Side-chain changes in a minibinder against endoribonuclease YbeY

The target was endoribonuclease YbeY from Alphaproteobacteria.

Target sequence: MSPKRIDLEYIDTELPAYEIDILIEDENWPCLDVLEPLAARVVKASILNIQVRPFAELSIAFFNDAKVQVLNRTYRAKDKPTNVLSFAIDNAGTTDNAGGFSPLLGDIVLAYETVFREAHEKQIKFEDHIAHLLVHGFLHLQGYDHEEASDADAMEALEVLILADLGIADPYAKDELL

Starting binder sequence: MSFKFINMLSDEDFKNIYEPFGGYFERLFVRYYNKFIKEGLSEEEAEARADEIVLKYIESFKHAKN

Modelled complex:
Amino acid sequence: MSPKRIDLEYIDTELPAYEIDILIEDENWPCLDVLEPLAARVVKASILNIQVRPFAELSIAFFNDAKVQVLNRTYRAKDKPTNVLSFAIDNAGTTDNAGGFSPLLGDIVLAYETVFREAHEKQIKFEDHIAHLLVHGFLHLQGYDHEEASDADAMEALEVLILADLGIADPYAKDELL
Amino acid sequence: MSFKFINMLSDEDFKNIYEPFGGYFERLFVRYYNKFIKEGLSEEEAEARADEIVLKYIESFKHAKN
């Protein structure tokens, strides 16, 4: 299956245009005609809520636990899978549209089994959980971080705003306990 | 087909990134190569550009965020 690009082109020069490459590397994921529109909506909602480059390109890889575990072990010293990893490309000193090519943001990588299990544990829709993790990964590609508590609060607040535009309930709320 | 980006990797990057994920990076190469061909670049230009892009993705794997 050839990968598909989602192009968010716009006629007005003030709005961002982002290209998304989607790679599905585990057969258990929903098909491309589910994941492609979902990724497009996530990126669009994200760029409407934060300051971003006018043009960029990113890759999203739908992997499994085994592949993500290798990455997590090698580069985060954690020999276990995790739900999402982001791999930002350093674009320091690069100007947008310089040389006629869009900057490369990097990769977002998801682990099927972990994502699926987490959705069941949280009693949320699988696609809503995917969307949340894609927002989270996209913010990492844009330089957001949660190493300190104040940074984590700011990043979570942004995730909530973006997810609200997608019609997705606040994933950090405890109202389900009531 | 020869993927020139492979010859540009340090021994450490080859062992830690290319060996476990080479198929993924080779598919990325093919995807960007085909994109550049469609955009009108020559085969030589498309190969060089695709190699450059894949090397950037390989380098990014060293900075994983959760």

All structures and binding outcomes described here were computed, not measured.

The first candidate carried A64->P, in the loop at the binder's C-terminal end, where the alanine rested against R76 and F87 of the target. It ranked far better than the starting design. Proline kept those contacts and also reached the target's Y75 and L85. Farther away, binder P20 met target V70, and binder R27 traded its salt bridge with target E25 for one with D21 and a hydrogen bond to the I22 backbone. The ring probably filled this largely nonpolar site better than a methyl group while also stiffening the loop. This candidate became the reference, meaning the best design so far, on which each new change was made and against which it was judged.

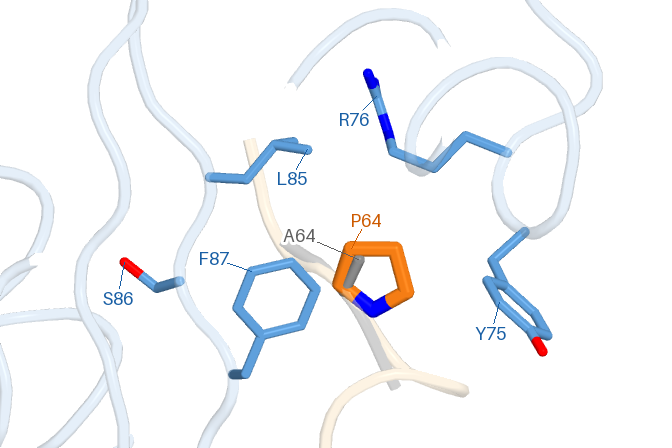
The A64->P change beside target Y75, R76, L85 and F87, with the old side chain in gray, the new one in orange and target residues in blue. These views use one predicted model apiece and draw its polar contacts as dashes; the description keeps to bonds found in a majority of the models.

F61->M altered a position in the binder's fourth helix, where phenylalanine lay against the target's L71, F87 and D107. The change was predicted to impair binding severely. Methionine held on to F87 alone, and some contacts elsewhere disappeared, including a hydrogen bond from the backbone of binder P20 to target K67. Being hydrophobic was apparently not enough, as a thin, flexible chain could not cover the same surface as a flat ring.

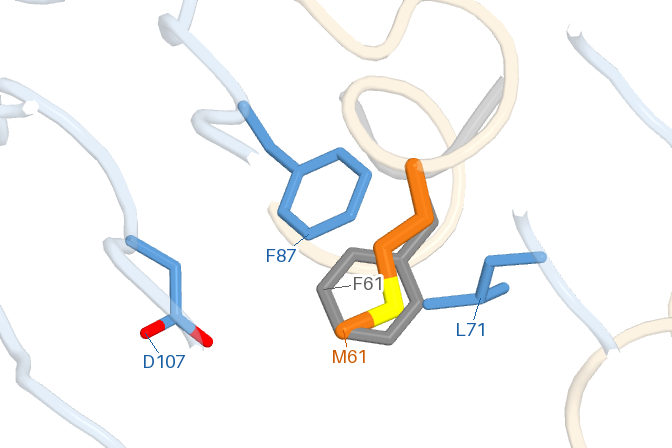
The F61->M change with target L71, F87 and D107.

In the binder's terminal loop, K65->G removed a side chain that touched target H140 and formed a salt bridge with D145, while its backbone was hydrogen-bonded to that of S86. This candidate came out behind in the prediction. Glycine preserved the backbone bond but neither side-chain contact, and the neighboring binder residue N66 lost its backbone hydrogen bond to H140. Lost contacts or a floppier loop could have been responsible, and this candidate alone could not separate the two.

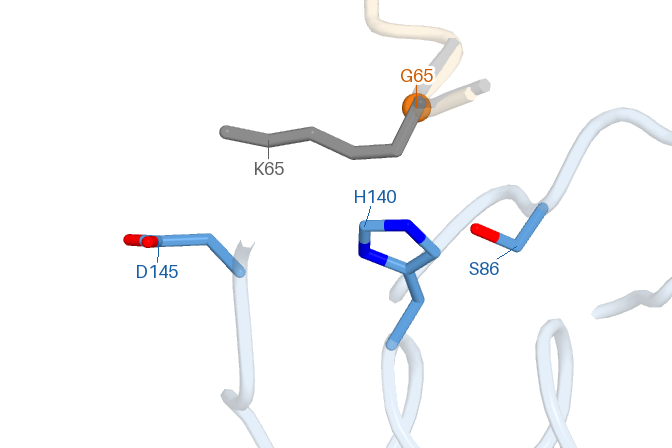
The K65->G change with target S86, H140 and D145.

P64->I put a branched hydrophobic residue in place of the proline nestled among the target's Y75, R76, L85 and F87. The calculation strongly disfavored it. The binder could no longer be placed on the target with confidence, so there were no new contacts to interpret. Isoleucine may have been too bulky for the site, or unable to hold the loop in the shape that proline gave it.

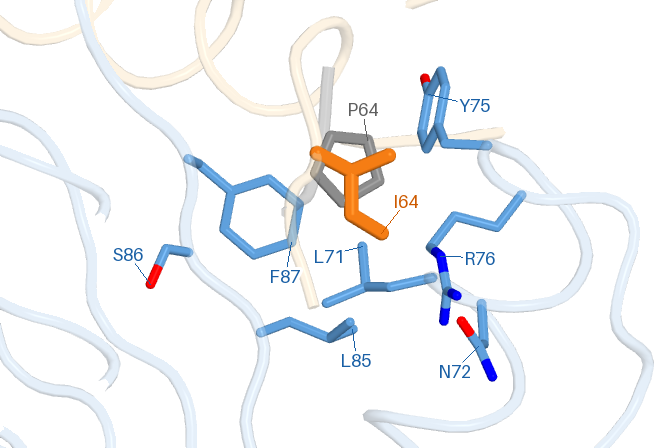
The P64->I change among target residues including Y75, R76, L85 and F87.

R49->K exchanged one positive residue for another in the fourth helix, where the arginine only grazed target F101. The change was predicted to be neutral, and the reference kept its arginine. Lysine made similarly faint contact with the target's G99 and G100, which suggested that this position at the edge of the interface contributed little with either residue.

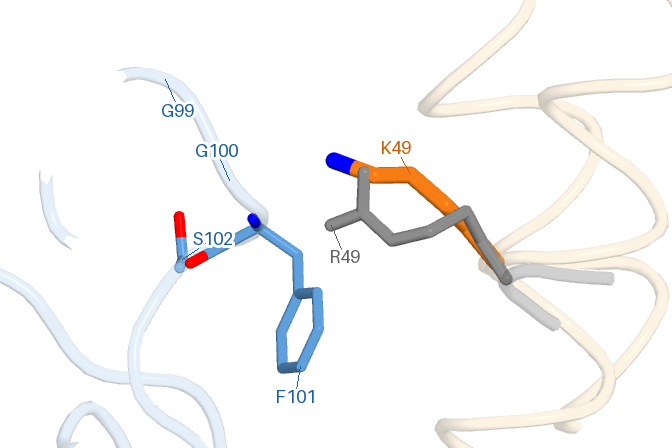
The R49->K change near target G99, G100 and F101.

In the third helix, R27->H replaced an arginine that formed a salt bridge with target D21, hydrogen-bonded to the backbone of I22 and leaned on L23. This was predicted to improve binding. Histidine hydrogen-bonded to D21 and lay against both D21 and L23. Elsewhere, binder Y57 gained contact with target S59, while binder R31 lost its salt bridges to target E19 and E57. A compact ring may have suited this strand better than a long, mobile chain, offering a polar bond and close packing together. The change joined P64 in the new reference.

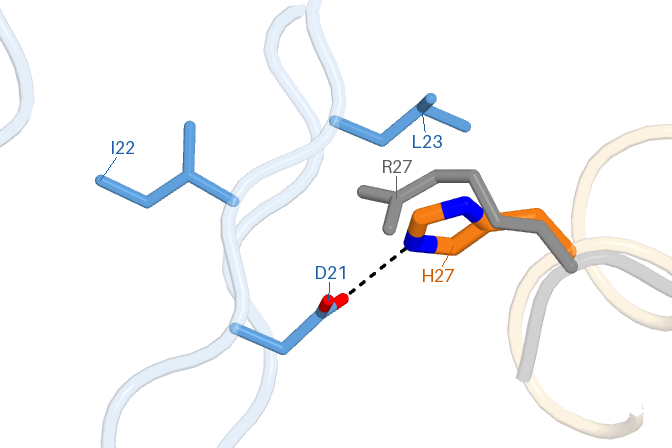
The R27->H change with target D21, I22 and L23.

K65->E reversed the charge of the loop lysine, which in this reference paired with target E147, touched H140 and shared a backbone hydrogen bond with S86. The candidate ranked about level with the reference and was not kept. Glutamate lost the salt bridge but retained the S86 and H140 contacts, and binder R31 regained its bridges to target E19 and E57. Positive charge at position 65 therefore seemed dispensable, making it a less likely explanation for the glycine result.

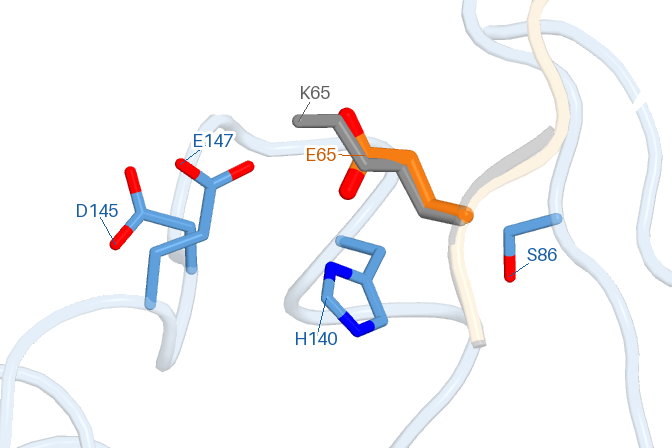
The K65->E change with target S86, H140, D145 and E147.

F21->E introduced a charge into the loop before the binder's third helix, where phenylalanine sat among the target's F63, K67, V70 and L71. It was predicted to be strongly deleterious. Glutamate found no lasting partner, and the binder shifted on the target. Binder N16, I17 and P20 lost contacts with target T74, Y75 and K67, respectively, and new ones, such as binder Y18 against target L71, did not make up for the damage. The phenylalanine probably anchored this region in a hydrophobic patch where a carboxylate would be costly to bury.

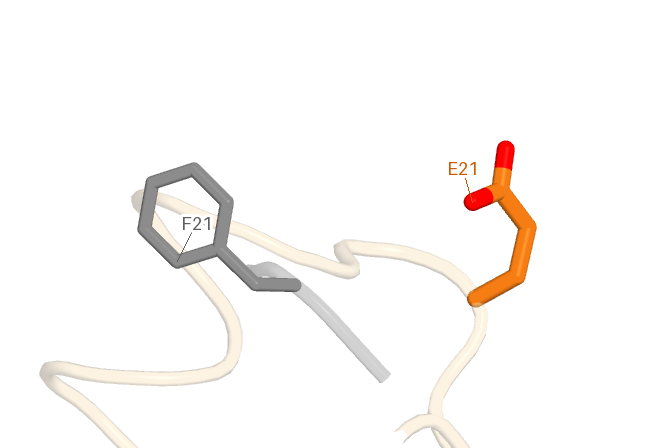
The F21->E change, with the old binder superimposed on the new pose.

With P64->T, a small polar residue took over from the proline that contacted target Y75, R76, L85 and F87. This candidate ranked far worse. Threonine touched only R76 and F87, as alanine had, and binder K65 lost its salt bridge to target E147. Since alanine, isoleucine and threonine all trailed proline by a wide margin, the ring's particular shape and its restraint on the backbone seemed to matter more than size alone.

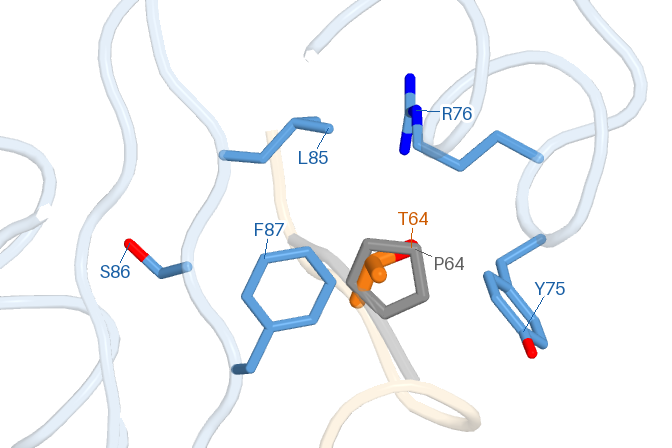
The P64->T change with target Y75, R76, L85 and F87.

K65->S shortened the loop residue that bridged to target E147, lay against H140 and bonded to the S86 backbone. The calculation showed no real preference, so lysine stayed. Serine behaved like glutamate, keeping the S86 and H140 contacts while binder R31 again picked up target E19 and E57. Of the residues tried here, only glycine lost H140 and only glycine fell behind. Even a small side chain apparently sufficed, whether by touching the histidine or by limiting the loop's motion.

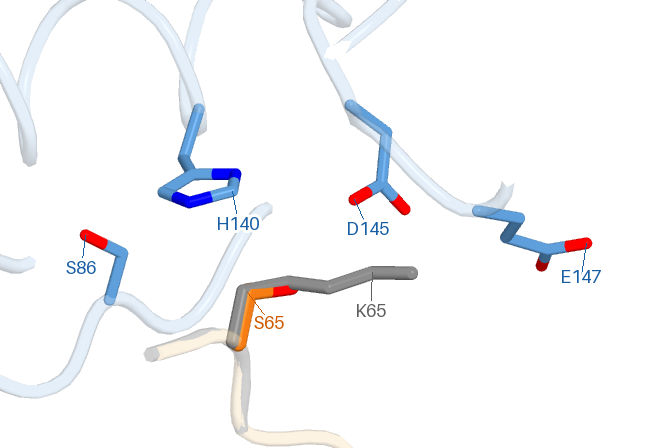
The K65->S change with target S86, H140, D145 and E147.

Y57->H placed a smaller ring in the fourth helix, where tyrosine spread across the target's S59, I89, L104, G106 and D107. The candidate came out ahead in the prediction. Histidine touched only I89 and D107, but it added a hydrogen bond to D107. Binder R31 recovered its salt bridges to target E19 and E57, and binder Y24 lost a hydrogen bond to target S59. A well-placed bond to the aspartate plausibly outweighed the broader coverage of tyrosine. H57 was carried forward in the reference alongside P64 and H27.

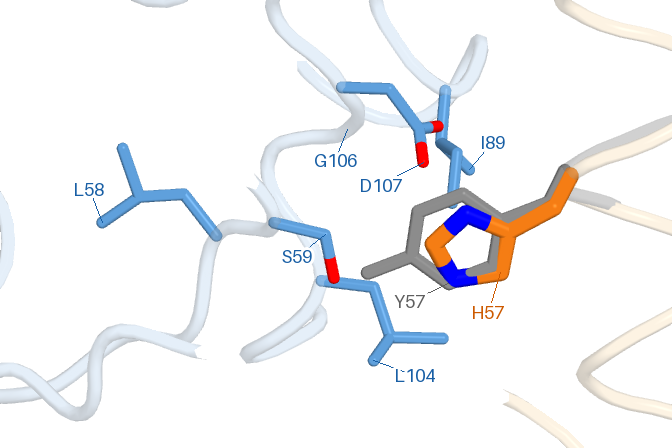
The Y57->H change with target S59, I89, L104, G106 and D107.

G23->E added an acidic side chain to the third helix, at a glycine that had only slight contact with target E25. The predicted effect was neutral, and the change was not adopted. The glutamate ended up near the like charge of E25. Any repulsion may have been softened by solvent or offset by glutamate's greater tendency to form a helix, but the contacts did not settle this.

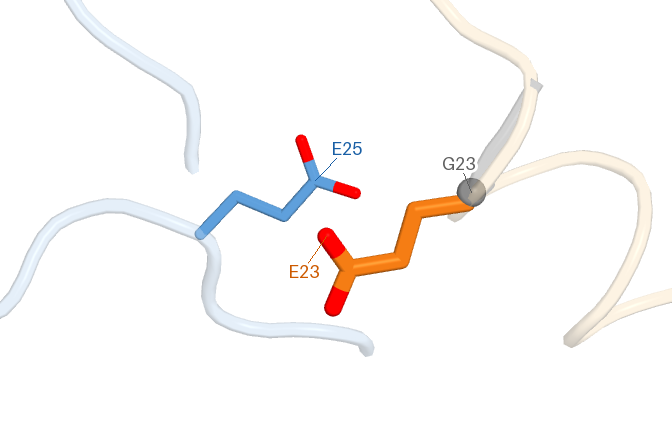
The G23->E change beside target E25.

H57->M substituted a flexible, nonpolar chain for the histidine that touched target I89 and hydrogen-bonded to D107. It was disfavored by the calculation. Methionine contacted L104 and D107 without the hydrogen bond. Along the same helix, binder I53 lost target L104, and binder K56 and S60 lost target I89, although binder E39 and L41 gained contact with target F101. The result fitted the idea that histidine's bond to D107 helped seat this helix.

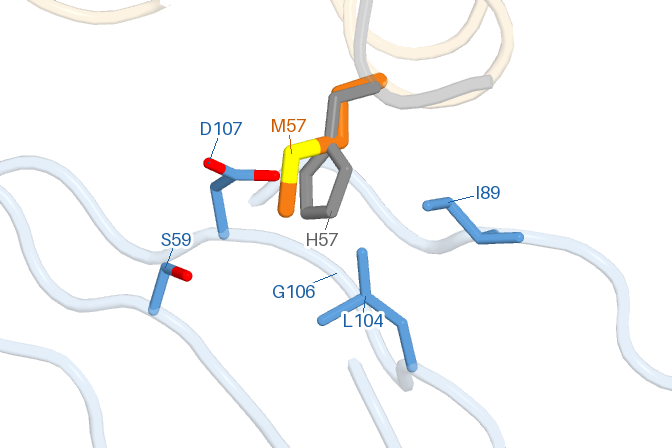
The H57->M change with target residues including I89, L104 and D107.

F61->G removed the fourth-helix side chain that spanned target L71, F87 and D107. This candidate fell far behind in the prediction. Glycine merely brushed the target's F87 and A88, and binder I53, K56 and S60 lost their respective contacts with target L104, I89 and F87. Glycine may have weakened the helix, but methionine had also fared badly here, so the missing aromatic ring was the likelier common cause.

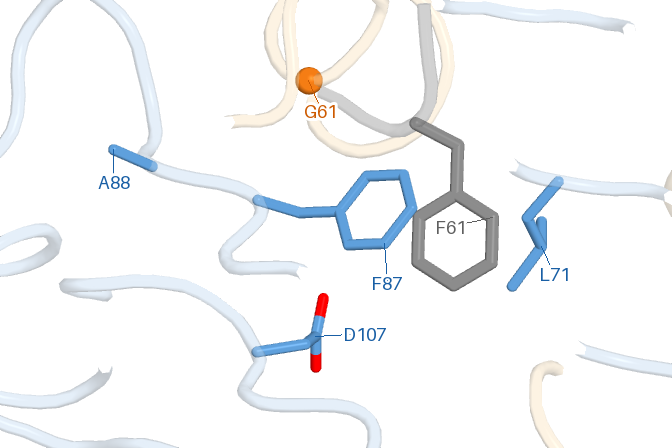
The F61->G change with target L71, F87, A88 and D107.

One residue along, K62->R changed a lysine that lay against target Y75. The candidate ranked about the same as the reference, which stayed in place. Arginine made the same contact, presumably because either long side chain could rest along the tyrosine ring.

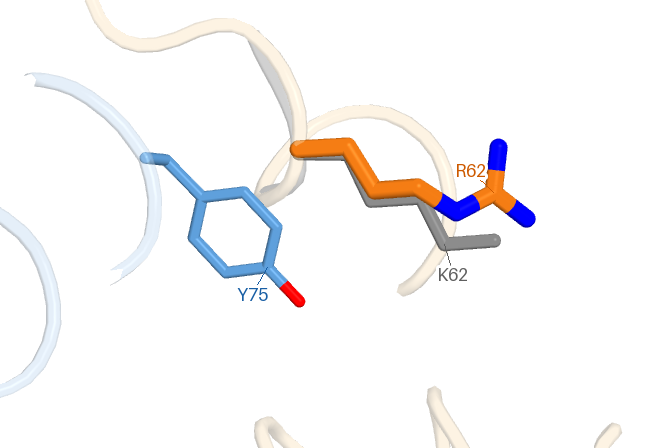
The K62->R change beside target Y75.

R31->A trimmed a third-helix arginine that formed salt bridges with the target's E19, D21 and E57. The change was predicted to be neutral and was not carried forward. Alanine gave up the bridges and retained only a glancing contact with D21. Surface salt bridges often yield little net benefit because the charges interact well with water anyway, and the way those to E19 and E57 had come and gone among earlier candidates supported that reading.

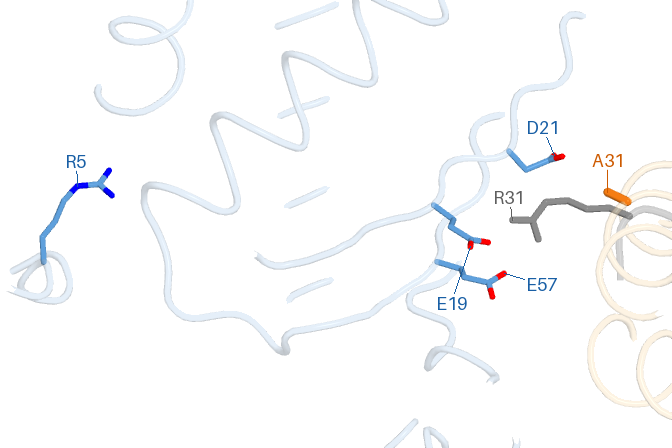
The R31->A change with target R5, E19, D21 and E57.

Farther along the third helix, K38->A replaced a lysine that had no consistent contact with the target. The calculation neither favored nor disfavored it, and lysine was retained. Alanine did not engage the target either, so the position probably lay outside the binding surface.

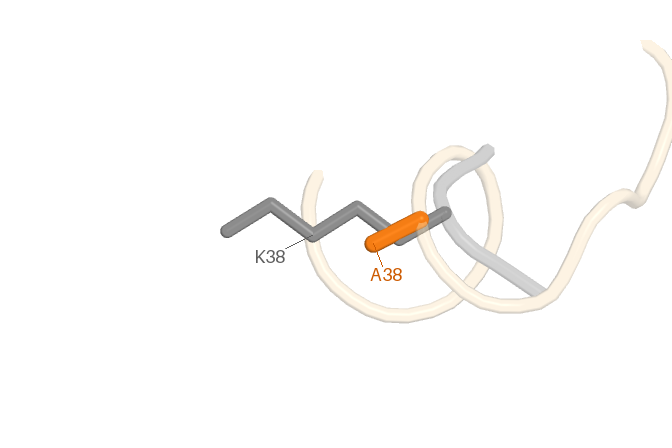
The K38->A change in the binder.

Y24->F removed the hydroxyl from a third-helix tyrosine that lay against target L23, A61, F63 and D107 and hydrogen-bonded to D107. The candidate came out level in the prediction, leaving the reference unchanged. Phenylalanine lost the hydrogen bond but kept all the packing, which implied that the ring did most of the work at this position.

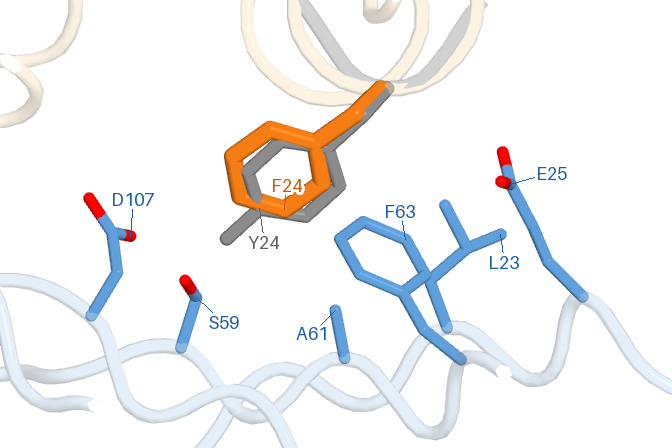
The Y24->F change with target residues including L23, A61, F63 and D107.

The best design overall was A64->P + R27->H + Y57->H. It ranked far better than the starting design, and its interface was predicted with confidence.

Final binder sequence: MSFKFINMLSDEDFKNIYEPFGGYFEHLFVRYYNKFIKEGLSEEEAEARADEIVLKHIESFKHPKN

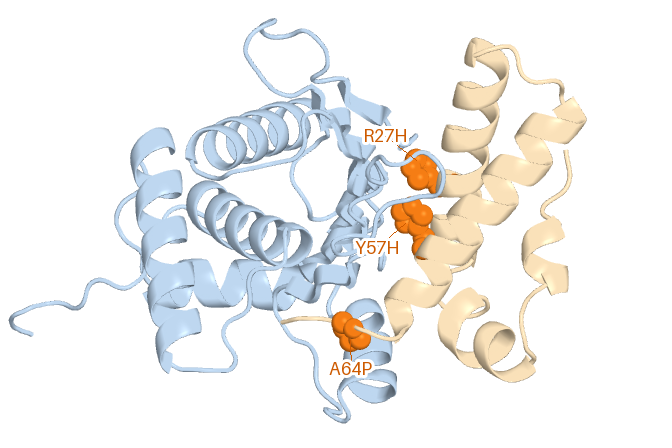
The whole final complex, with the target in pale blue, the binder in pale orange and the side chains that differ from the start as orange spheres.

Taken together, the predictions favored a binder anchored by closely fitting rings: F21 in the target's patch of F63, K67, V70 and L71, F61 across target L71, F87 and D107, and P64 among target Y75, R76, L85 and F87. Every alternative tried at these positions carried a large predicted cost. Facing the target's aspartates, the calculation preferred compact hydrogen-bonding side chains, with histidine at binder position 27 for D21 and at 57 for D107. Position 24 accepted either tyrosine or phenylalanine. In the terminal loop, position 65 accepted lysine, glutamate or serine, each of which kept contact with target H140. Binder N66 was modelled hydrogen-bonding to target T82, V84, H136, H140 and H146, but it was never varied, so its importance remained untested.

The changes to avoid, by these predictions, were a negative charge at binder position 21, loss of the aromatic ring at 61, replacement of the proline at 64, methionine in place of histidine at 57, and glycine at 65. The changes tried at 23, 31, 38, 49 and 62 made little difference, and overall the predictions rewarded snug packing and well-placed histidines more than surface salt bridges.